# Editing a minibinder against an immunity 8 family protein

A glutamate flanked by a tryptophan and a phenylalanine sits in a loop near the C terminus of the target, an immunity 8 family protein from Actinomycetota. That acidic, aromatic loop and the neighbouring strands formed the site for a 69-residue minibinder. All structures and binding effects described here were computed, not measured.

Target sequence, possibly a single domain: MKAVIRSLMSVDVDDLPSWAPEDDRWSLGLRILAGPDDGPGEESFDLTVCSLSWMTDQVRKDGVFAGRHHLIVEWYDWPLIEAHVRRRVATCEGADWAEVAAKIGRFAYWEFEDYVE

Starting binder: MTAEEQLAIQEQLMNRYRELRAQGLSPYQAHRQLREEVDAFAATLPEKKDRHTVIFIFLAVIKYFRAQQ

From the binder's helix 2, Tyr28, His31 and Arg32 lay against the target's Phe112, while His31 and Arg35 made polar contacts with the target's Glu111. From helix 3, His52, Phe56 and Leu59 covered the target's Met9, Val11 and Arg31 respectively, and Arg66 reached the aromatic loop.

Each candidate was made from the working design, the best so far, and compared with it. All edits were in the binder.

## Tyr28Lys + Lys48Glu

Tyr28, in helix 2, rested on the target's Phe112 and Tyr115; Lys48, in helix 3, had no lasting contact. The pair was predicted to improve binding and entered the working design. Lys28 kept Tyr115 and formed a salt bridge with the target's Glu117, while Glu48 grazed the target's Ser7. A positive charge plausibly suited the acidic loop, but neither edit could be credited alone.

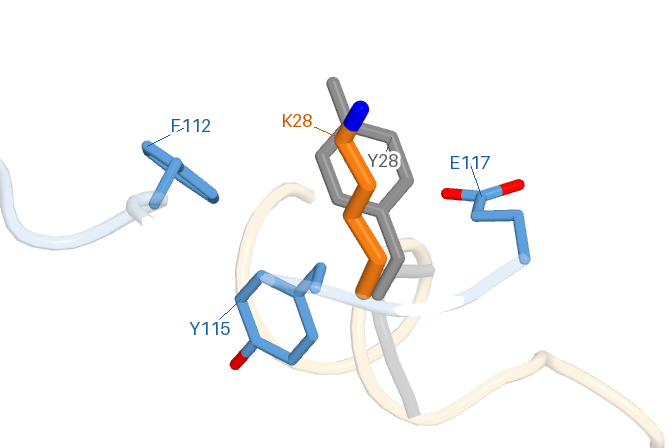
Tyr28Lys, with the old side chain in gray, the new one in orange, and the target's Phe112, Tyr115 and Glu117 in blue. The close-ups each come from a single predicted structure, whose polar contacts are dashed; the text goes by what most predictions agree on, which may be fewer bonds.

## Leu59Val

Leu59 lay against the target's Arg31, Ser44 and Glu111. With valine, the modelled interaction got weaker. Only the Arg31 contact remained, suggesting that the shorter side chain could not span the patch.

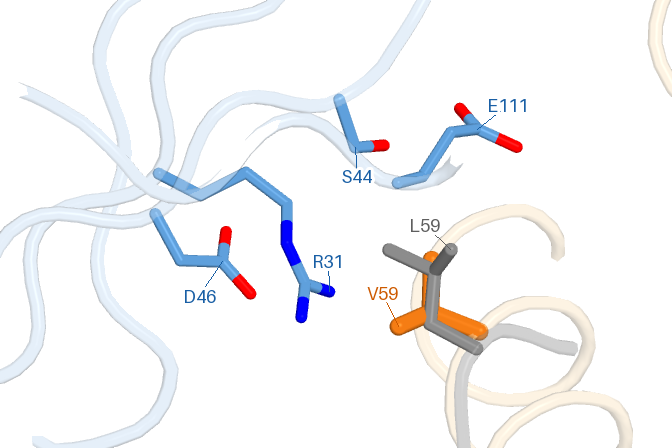
Leu59Val beside the target's Arg31, Ser44, Asp46 and Glu111.

## Phe56Tyr + Leu59Lys

Phe56 covered the target's Val11, one turn from Leu59 and its patch around the target's Arg31. This candidate came out far behind in the prediction. Lys59 paired with the target's Asp46, Tyr56 lost steady contact, and the binder shifted. Its His31 and Arg35 lost polar contacts, and Arg35 ended up near the like-charged target Arg31. New salt bridges apparently could not make up for the disruption.

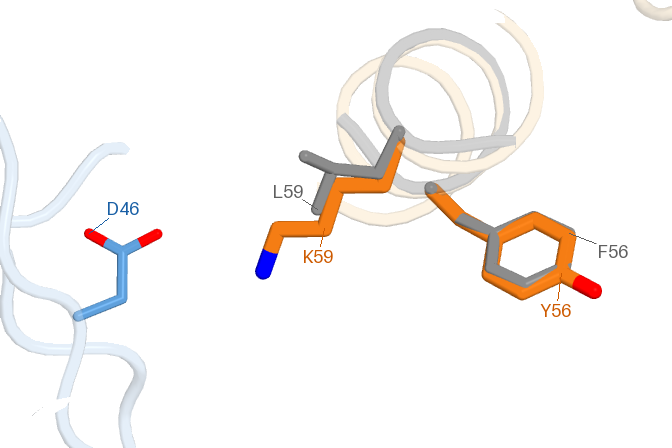
Phe56Tyr + Leu59Lys in superposed binders, with the target's Asp46.

## Arg32Phe + Arg66Ile

Arg32 formed a salt bridge with the target's Glu43 and leaned on Phe112. Arg66 hydrogen-bonded to the target's Tyr109 and the backbone of Glu111 and Glu113, and lay against Tyr115. Replacing both was predicted to be deleterious. Phe32 and Ile66 kept the aromatic contacts but none of the polar ones, the likely cost.

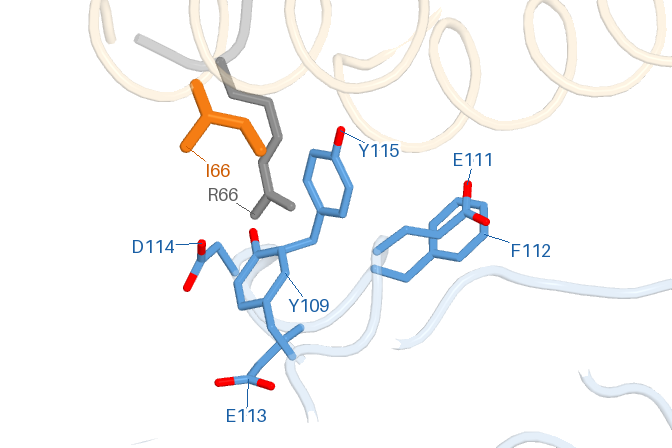
Arg66Ile with the target loop from Tyr109 to Tyr115.

## Phe56Met + Phe58Glu

Phe56 sat on the target's Val11, and Phe58 only brushed the target's Glu111. The edits were predicted to impair binding severely. Met56 still reached Val11, but Glu58 put a negative charge beside Glu111, and the binder's Leu59 left the target's Ser44. Repulsion was a plausible cause, though it was not tested separately.

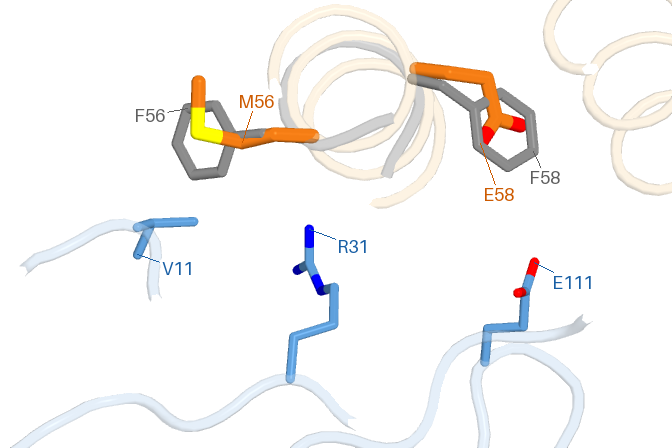
Phe56Met + Phe58Glu near the target's Val11, Arg31 and Glu111.

## Glu48Leu + Arg66Ser

Glu48 skimmed the target's Ser7, while Arg66 hydrogen-bonded to the aromatic loop. The prediction put this candidate behind. Leu48 found no steady partner, and Ser66 scarcely reached the target's Tyr115. Serine was probably too short to replace arginine's hydrogen bonds, although either edit could have contributed.

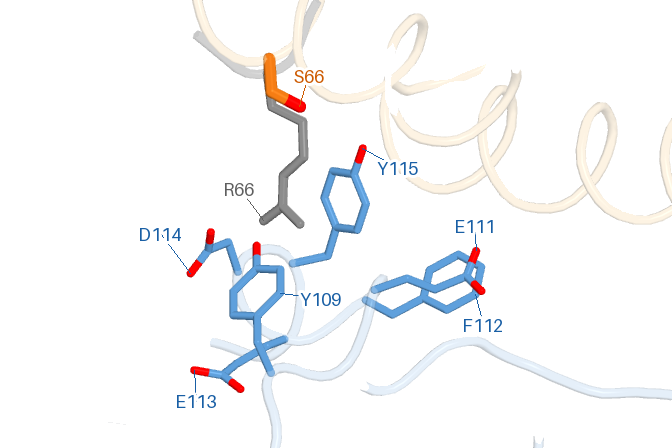
Arg66Ser with target residues including Tyr109, Glu111, Glu113 and Tyr115.

## Phe56Leu

Phe56's partner was the target's Val11. Leucine in its place was predicted to impair binding. It still touched Val11, and the binder's Arg35 even gained a hydrogen bond to the backbone of the target's Glu42, so the contacts did not explain the result.

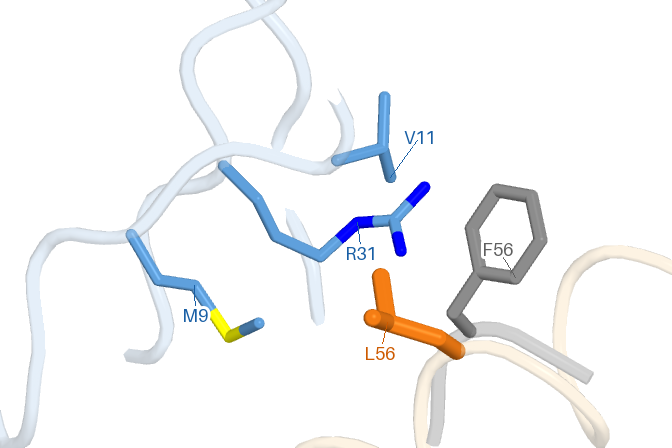
Phe56Leu next to the target's Met9, Val11 and Arg31.

## Ile62Asn

Ile62, in helix 3, made only glancing contact with the target's Tyr115. The modelled interaction weakened with asparagine, even though Asn62 hydrogen-bonded to that tyrosine. The bond may not have repaid the cost of taking a polar group out of water, or asparagine may have suited the helix less well.

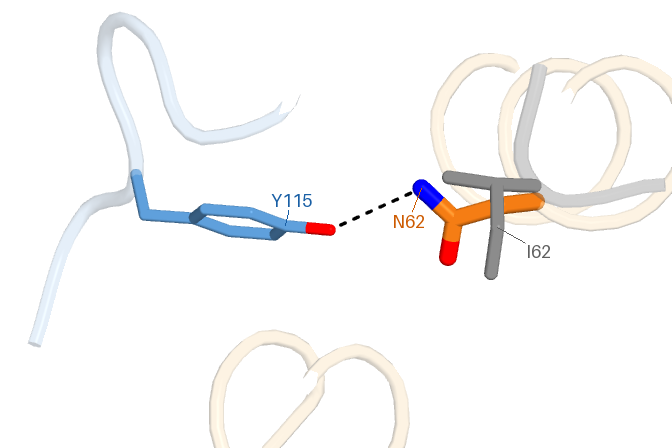
Ile62Asn and the target's Tyr115.

## Arg32Leu

Arg32 both paired with the target's Glu43 and rested on Phe112. Leucine was predicted to be deleterious. It preserved the packing but lost the salt bridge, as phenylalanine had, and this single edit suggested that the charge pair mattered.

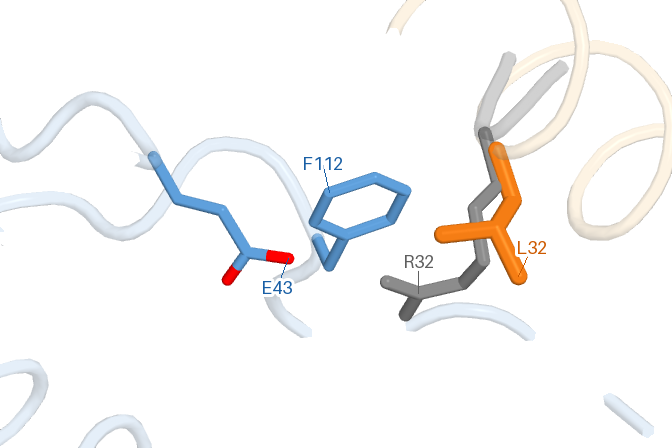
Arg32Leu with the target's Glu43 and Phe112.

## Glu48Ala

Glu48 had just a faint contact with the target's Ser7. The alanine candidate came out behind in the prediction. That contact vanished, and the binder's distant Arg66 lost its hydrogen bonds to the target's backbone, although Arg35 gained contacts. Glutamate may have helped seat helix 3, but the local contacts did not show how.

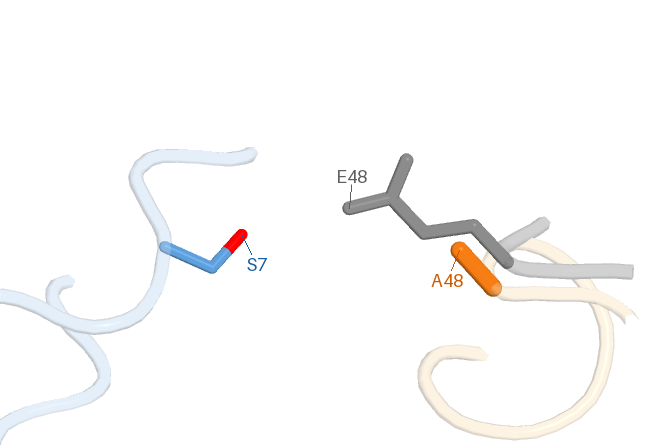
Glu48Ala near the target's Ser7.

## Arg35Tyr + Arg66Trp

Arg35, in helix 2, formed salt bridges with the target's Glu42 and Glu111 and a hydrogen bond with Ser44; Arg66 held the aromatic loop. The pair was predicted to be strongly deleterious. No reliable binding arrangement emerged, so there were no new contacts to read. Bulky, neutral rings presumably could not replace the arginines on this acidic surface.

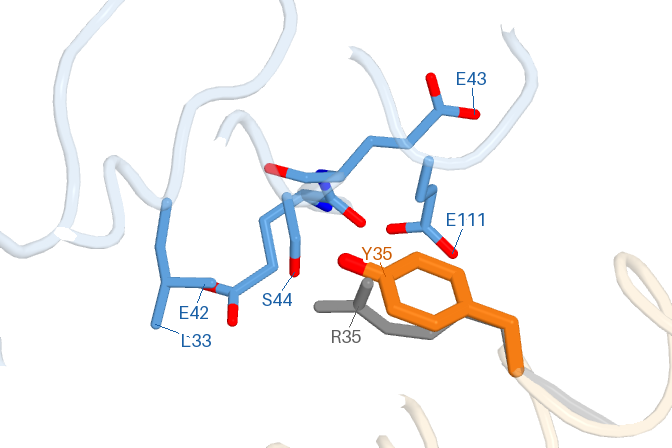
Arg35Tyr laid onto the working design's pose, with the target's Leu33, Glu42, Glu43, Ser44 and Glu111.

## Pro27Tyr + Leu59Phe

Pro27, in helix 2, lightly touched the target's Tyr115, and Leu59 spanned the target's Arg31, Ser44 and Glu111. The modelled interaction got much weaker. Tyr27 settled against Tyr115 and Phe59 kept leucine's partners, but the binder's Lys49 lost a salt bridge with the target's Asp14. Crowding or the loss of proline's rigidity may have mattered; the contacts explained little.

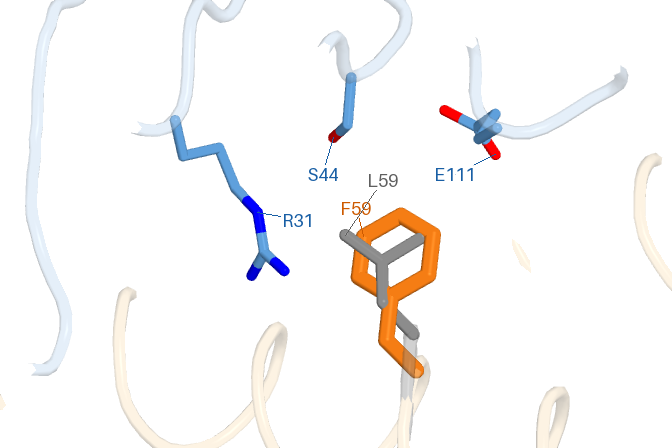
Leu59Phe against the target's Arg31, Ser44 and Glu111.

## Arg35Tyr

Here the only residue replaced was Arg35, which linked the target's Glu42, Ser44 and Glu111. The candidate fell far behind in the prediction. Again the binder could not be placed with confidence, so this edit sufficed without Arg66Trp. A positive charge between the glutamates probably anchored the interface.

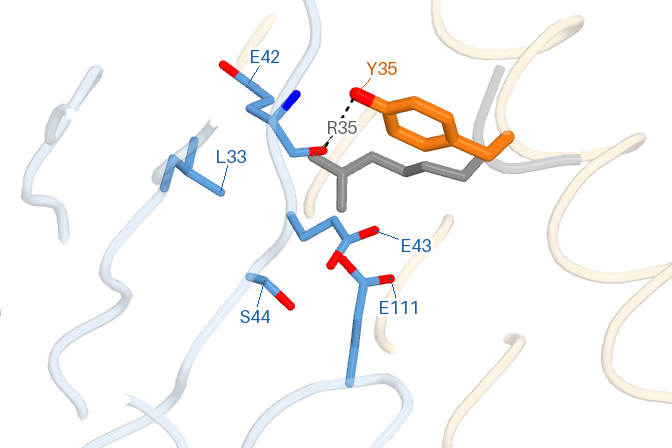
Arg35Tyr among the target's Leu33, Glu42, Glu43, Ser44 and Glu111.

## Phe56Asn

Phe56 made a nonpolar contact with the target's Val11. Asparagine was predicted to be beneficial and joined the working design. Asn56 kept Val11 and added a hydrogen bond to the target's Arg31, while the binder's Arg35 gained one to the backbone of the target's Glu42. Leucine had brought that same Arg35 contact with no predicted benefit, so the bond to Arg31 was the likelier reason.

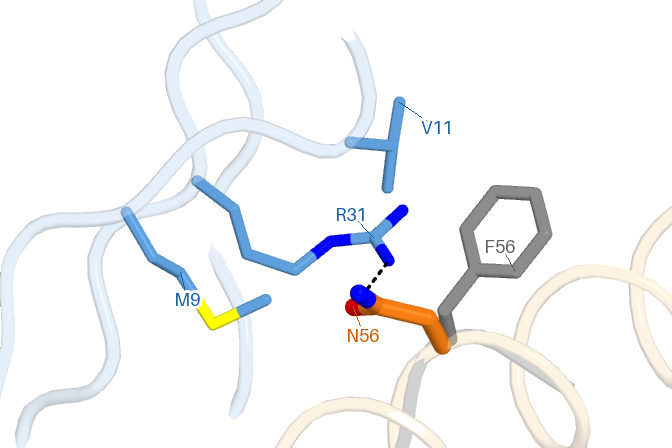
Phe56Asn with the target's Met9, Val11 and Arg31.

## Arg35Pro + Arg66Lys

Arg35 bridged the target's Glu42 and Glu111, and Arg66 bonded to the target's Tyr109 and nearby backbone. Together the edits were predicted to impair binding greatly. No trustworthy pose was found. Proline removed a charge and may have distorted helix 2, leaving it unclear whether lysine could serve at position 66.

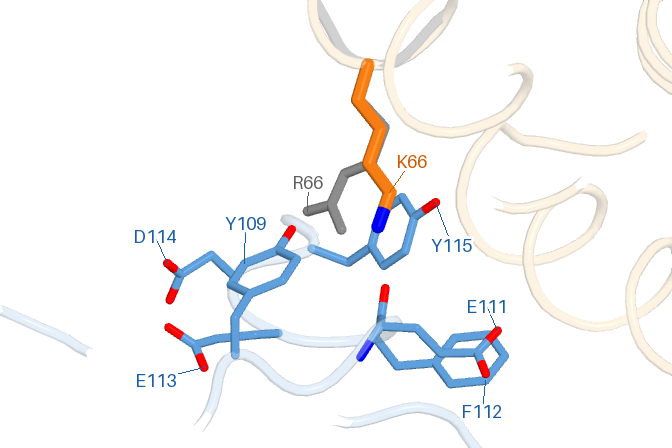
Arg66Lys laid onto the working design's pose, with the target loop from Tyr109 to Tyr115.

## Lys28Asp + Asn56Phe

Lys28 now lay against the target's Tyr115 and Glu117, and Asn56 touched the target's Val11 and bonded to Arg31. The modelled interaction became far weaker. Asp28 kept only Tyr115, Phe56 kept only Val11, and the binder's Arg66 lost its backbone hydrogen bonds. Undoing Phe56Asn probably explained part of this, and a negative charge facing the acidic loop may have added to it.

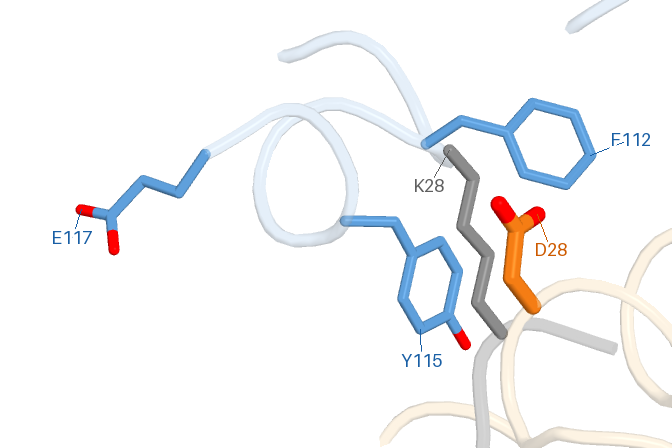
Lys28Asp beside the target's Phe112, Tyr115 and Glu117.

## Ile55His

Ile55, in helix 3, grazed the target's Leu33 and Ser44. Histidine was predicted to impair binding. It packed against Leu33 and hydrogen-bonded to the target's Glu42, but the binder's Arg35 lost its salt bridge to Glu42 and its bond to Ser44. The new side chain seemed to compete with a more valuable neighbour.

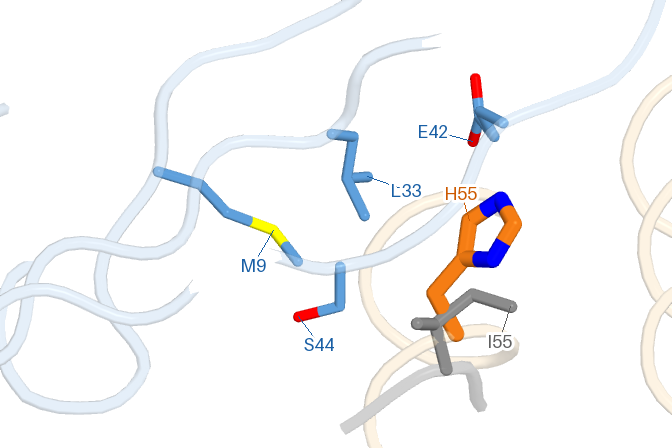
Ile55His with the target's Met9, Leu33, Glu42 and Ser44.

## Asp39Asn

Asp39, one turn beyond Arg35 in helix 2, made slight contact with the target's Glu42. This candidate came out ahead in the prediction and became the working design. Asn39 hydrogen-bonded to the backbone of Glu42, and the binder's Arg35 added packing against the target's Glu111. The amide likely helped by supplying a hydrogen-bond donor and removing a negative charge from an acidic neighbourhood.

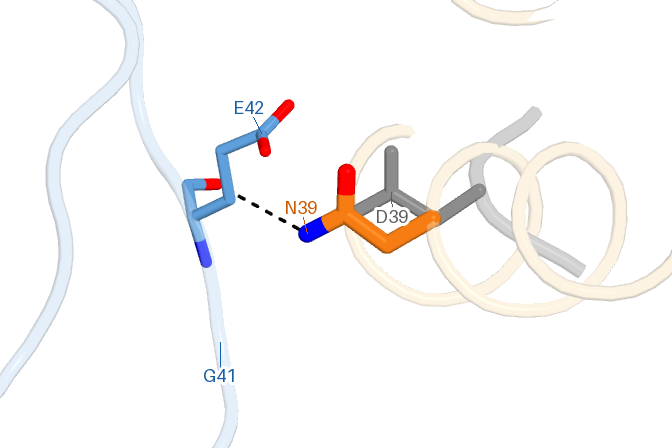
Asp39Asn near the target's Gly41 and Glu42.

## Arg32Trp + Leu59Tyr

Arg32 engaged the target's Glu43 and Phe112, while Leu59 sat on the target's Arg31, Ser44 and Glu111. The prediction placed this pair far behind. Trp32 kept Phe112 but lost the salt bridge. Tyr59 added hydrogen bonds to Glu111 and the Ser44 backbone, yet the binder's Arg35 and Asn39 lost theirs to Ser44 and the Glu42 backbone, respectively. The larger rings may have disturbed that network.

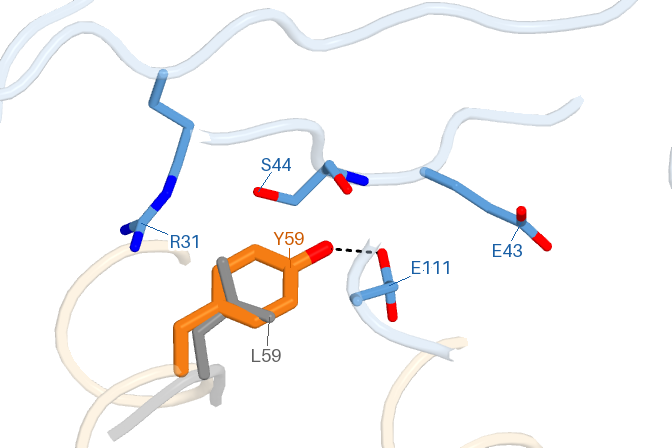
Leu59Tyr with the target's Arg31, Glu43, Ser44 and Glu111.

## The resulting design

The best design carried Tyr28Lys + Asp39Asn + Lys48Glu + Phe56Asn. It came out far ahead of the starting binder in the prediction, and its interface was modelled with confidence.

Final binder: MTAEEQLAIQEQLMNRYRELRAQGLSPKQAHRQLREEVNAFAATLPEEKDRHTVINIFLAVIKYFRAQQ

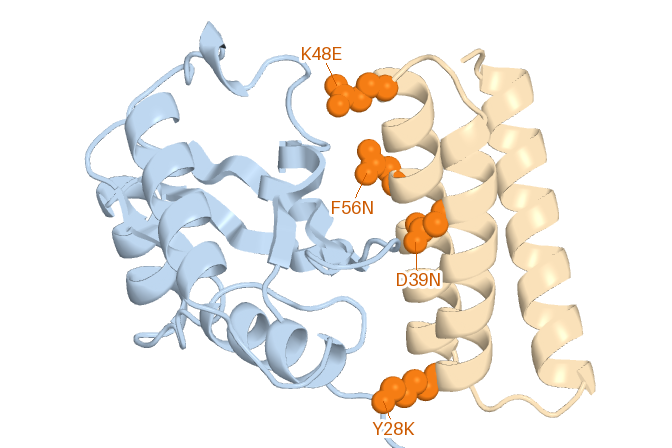
The whole final complex, with the target in pale blue, the binder in pale orange and the side chains that differ from the start as orange spheres.

## What this target wants from a binder

The predictions favored positive charges and hydrogen-bond donors facing the target's acidic loops. The clearest case was the binder's Arg35, between the target's Glu42 and Glu111. Arg32 supplied a salt bridge to the target's Glu43, and Arg66 bonded to the target's Tyr109 and loop backbone, though it was never changed alone. The binder's His31 and His52 also made hydrogen bonds in the final interface but went untested.

Small neutral amides were favored at binder position 39, beside the target's Glu42 backbone, and at 56, beside the target's Arg31. Leucine was preferred at 59, and isoleucine at 55 and 62, over the replacements tried. Lys28 and Glu48 were favored as a pair, with separate support for glutamate over alanine at 48.

The predictions argued against trading the interface arginines for neutral side chains and against shortening Leu59. Acids facing the target's acidic loop and large rings at 59 also fared poorly, though only in combined edits. A new hydrogen bond was no guarantee of better predicted binding, especially when it came at the expense of the network around the binder's Arg35.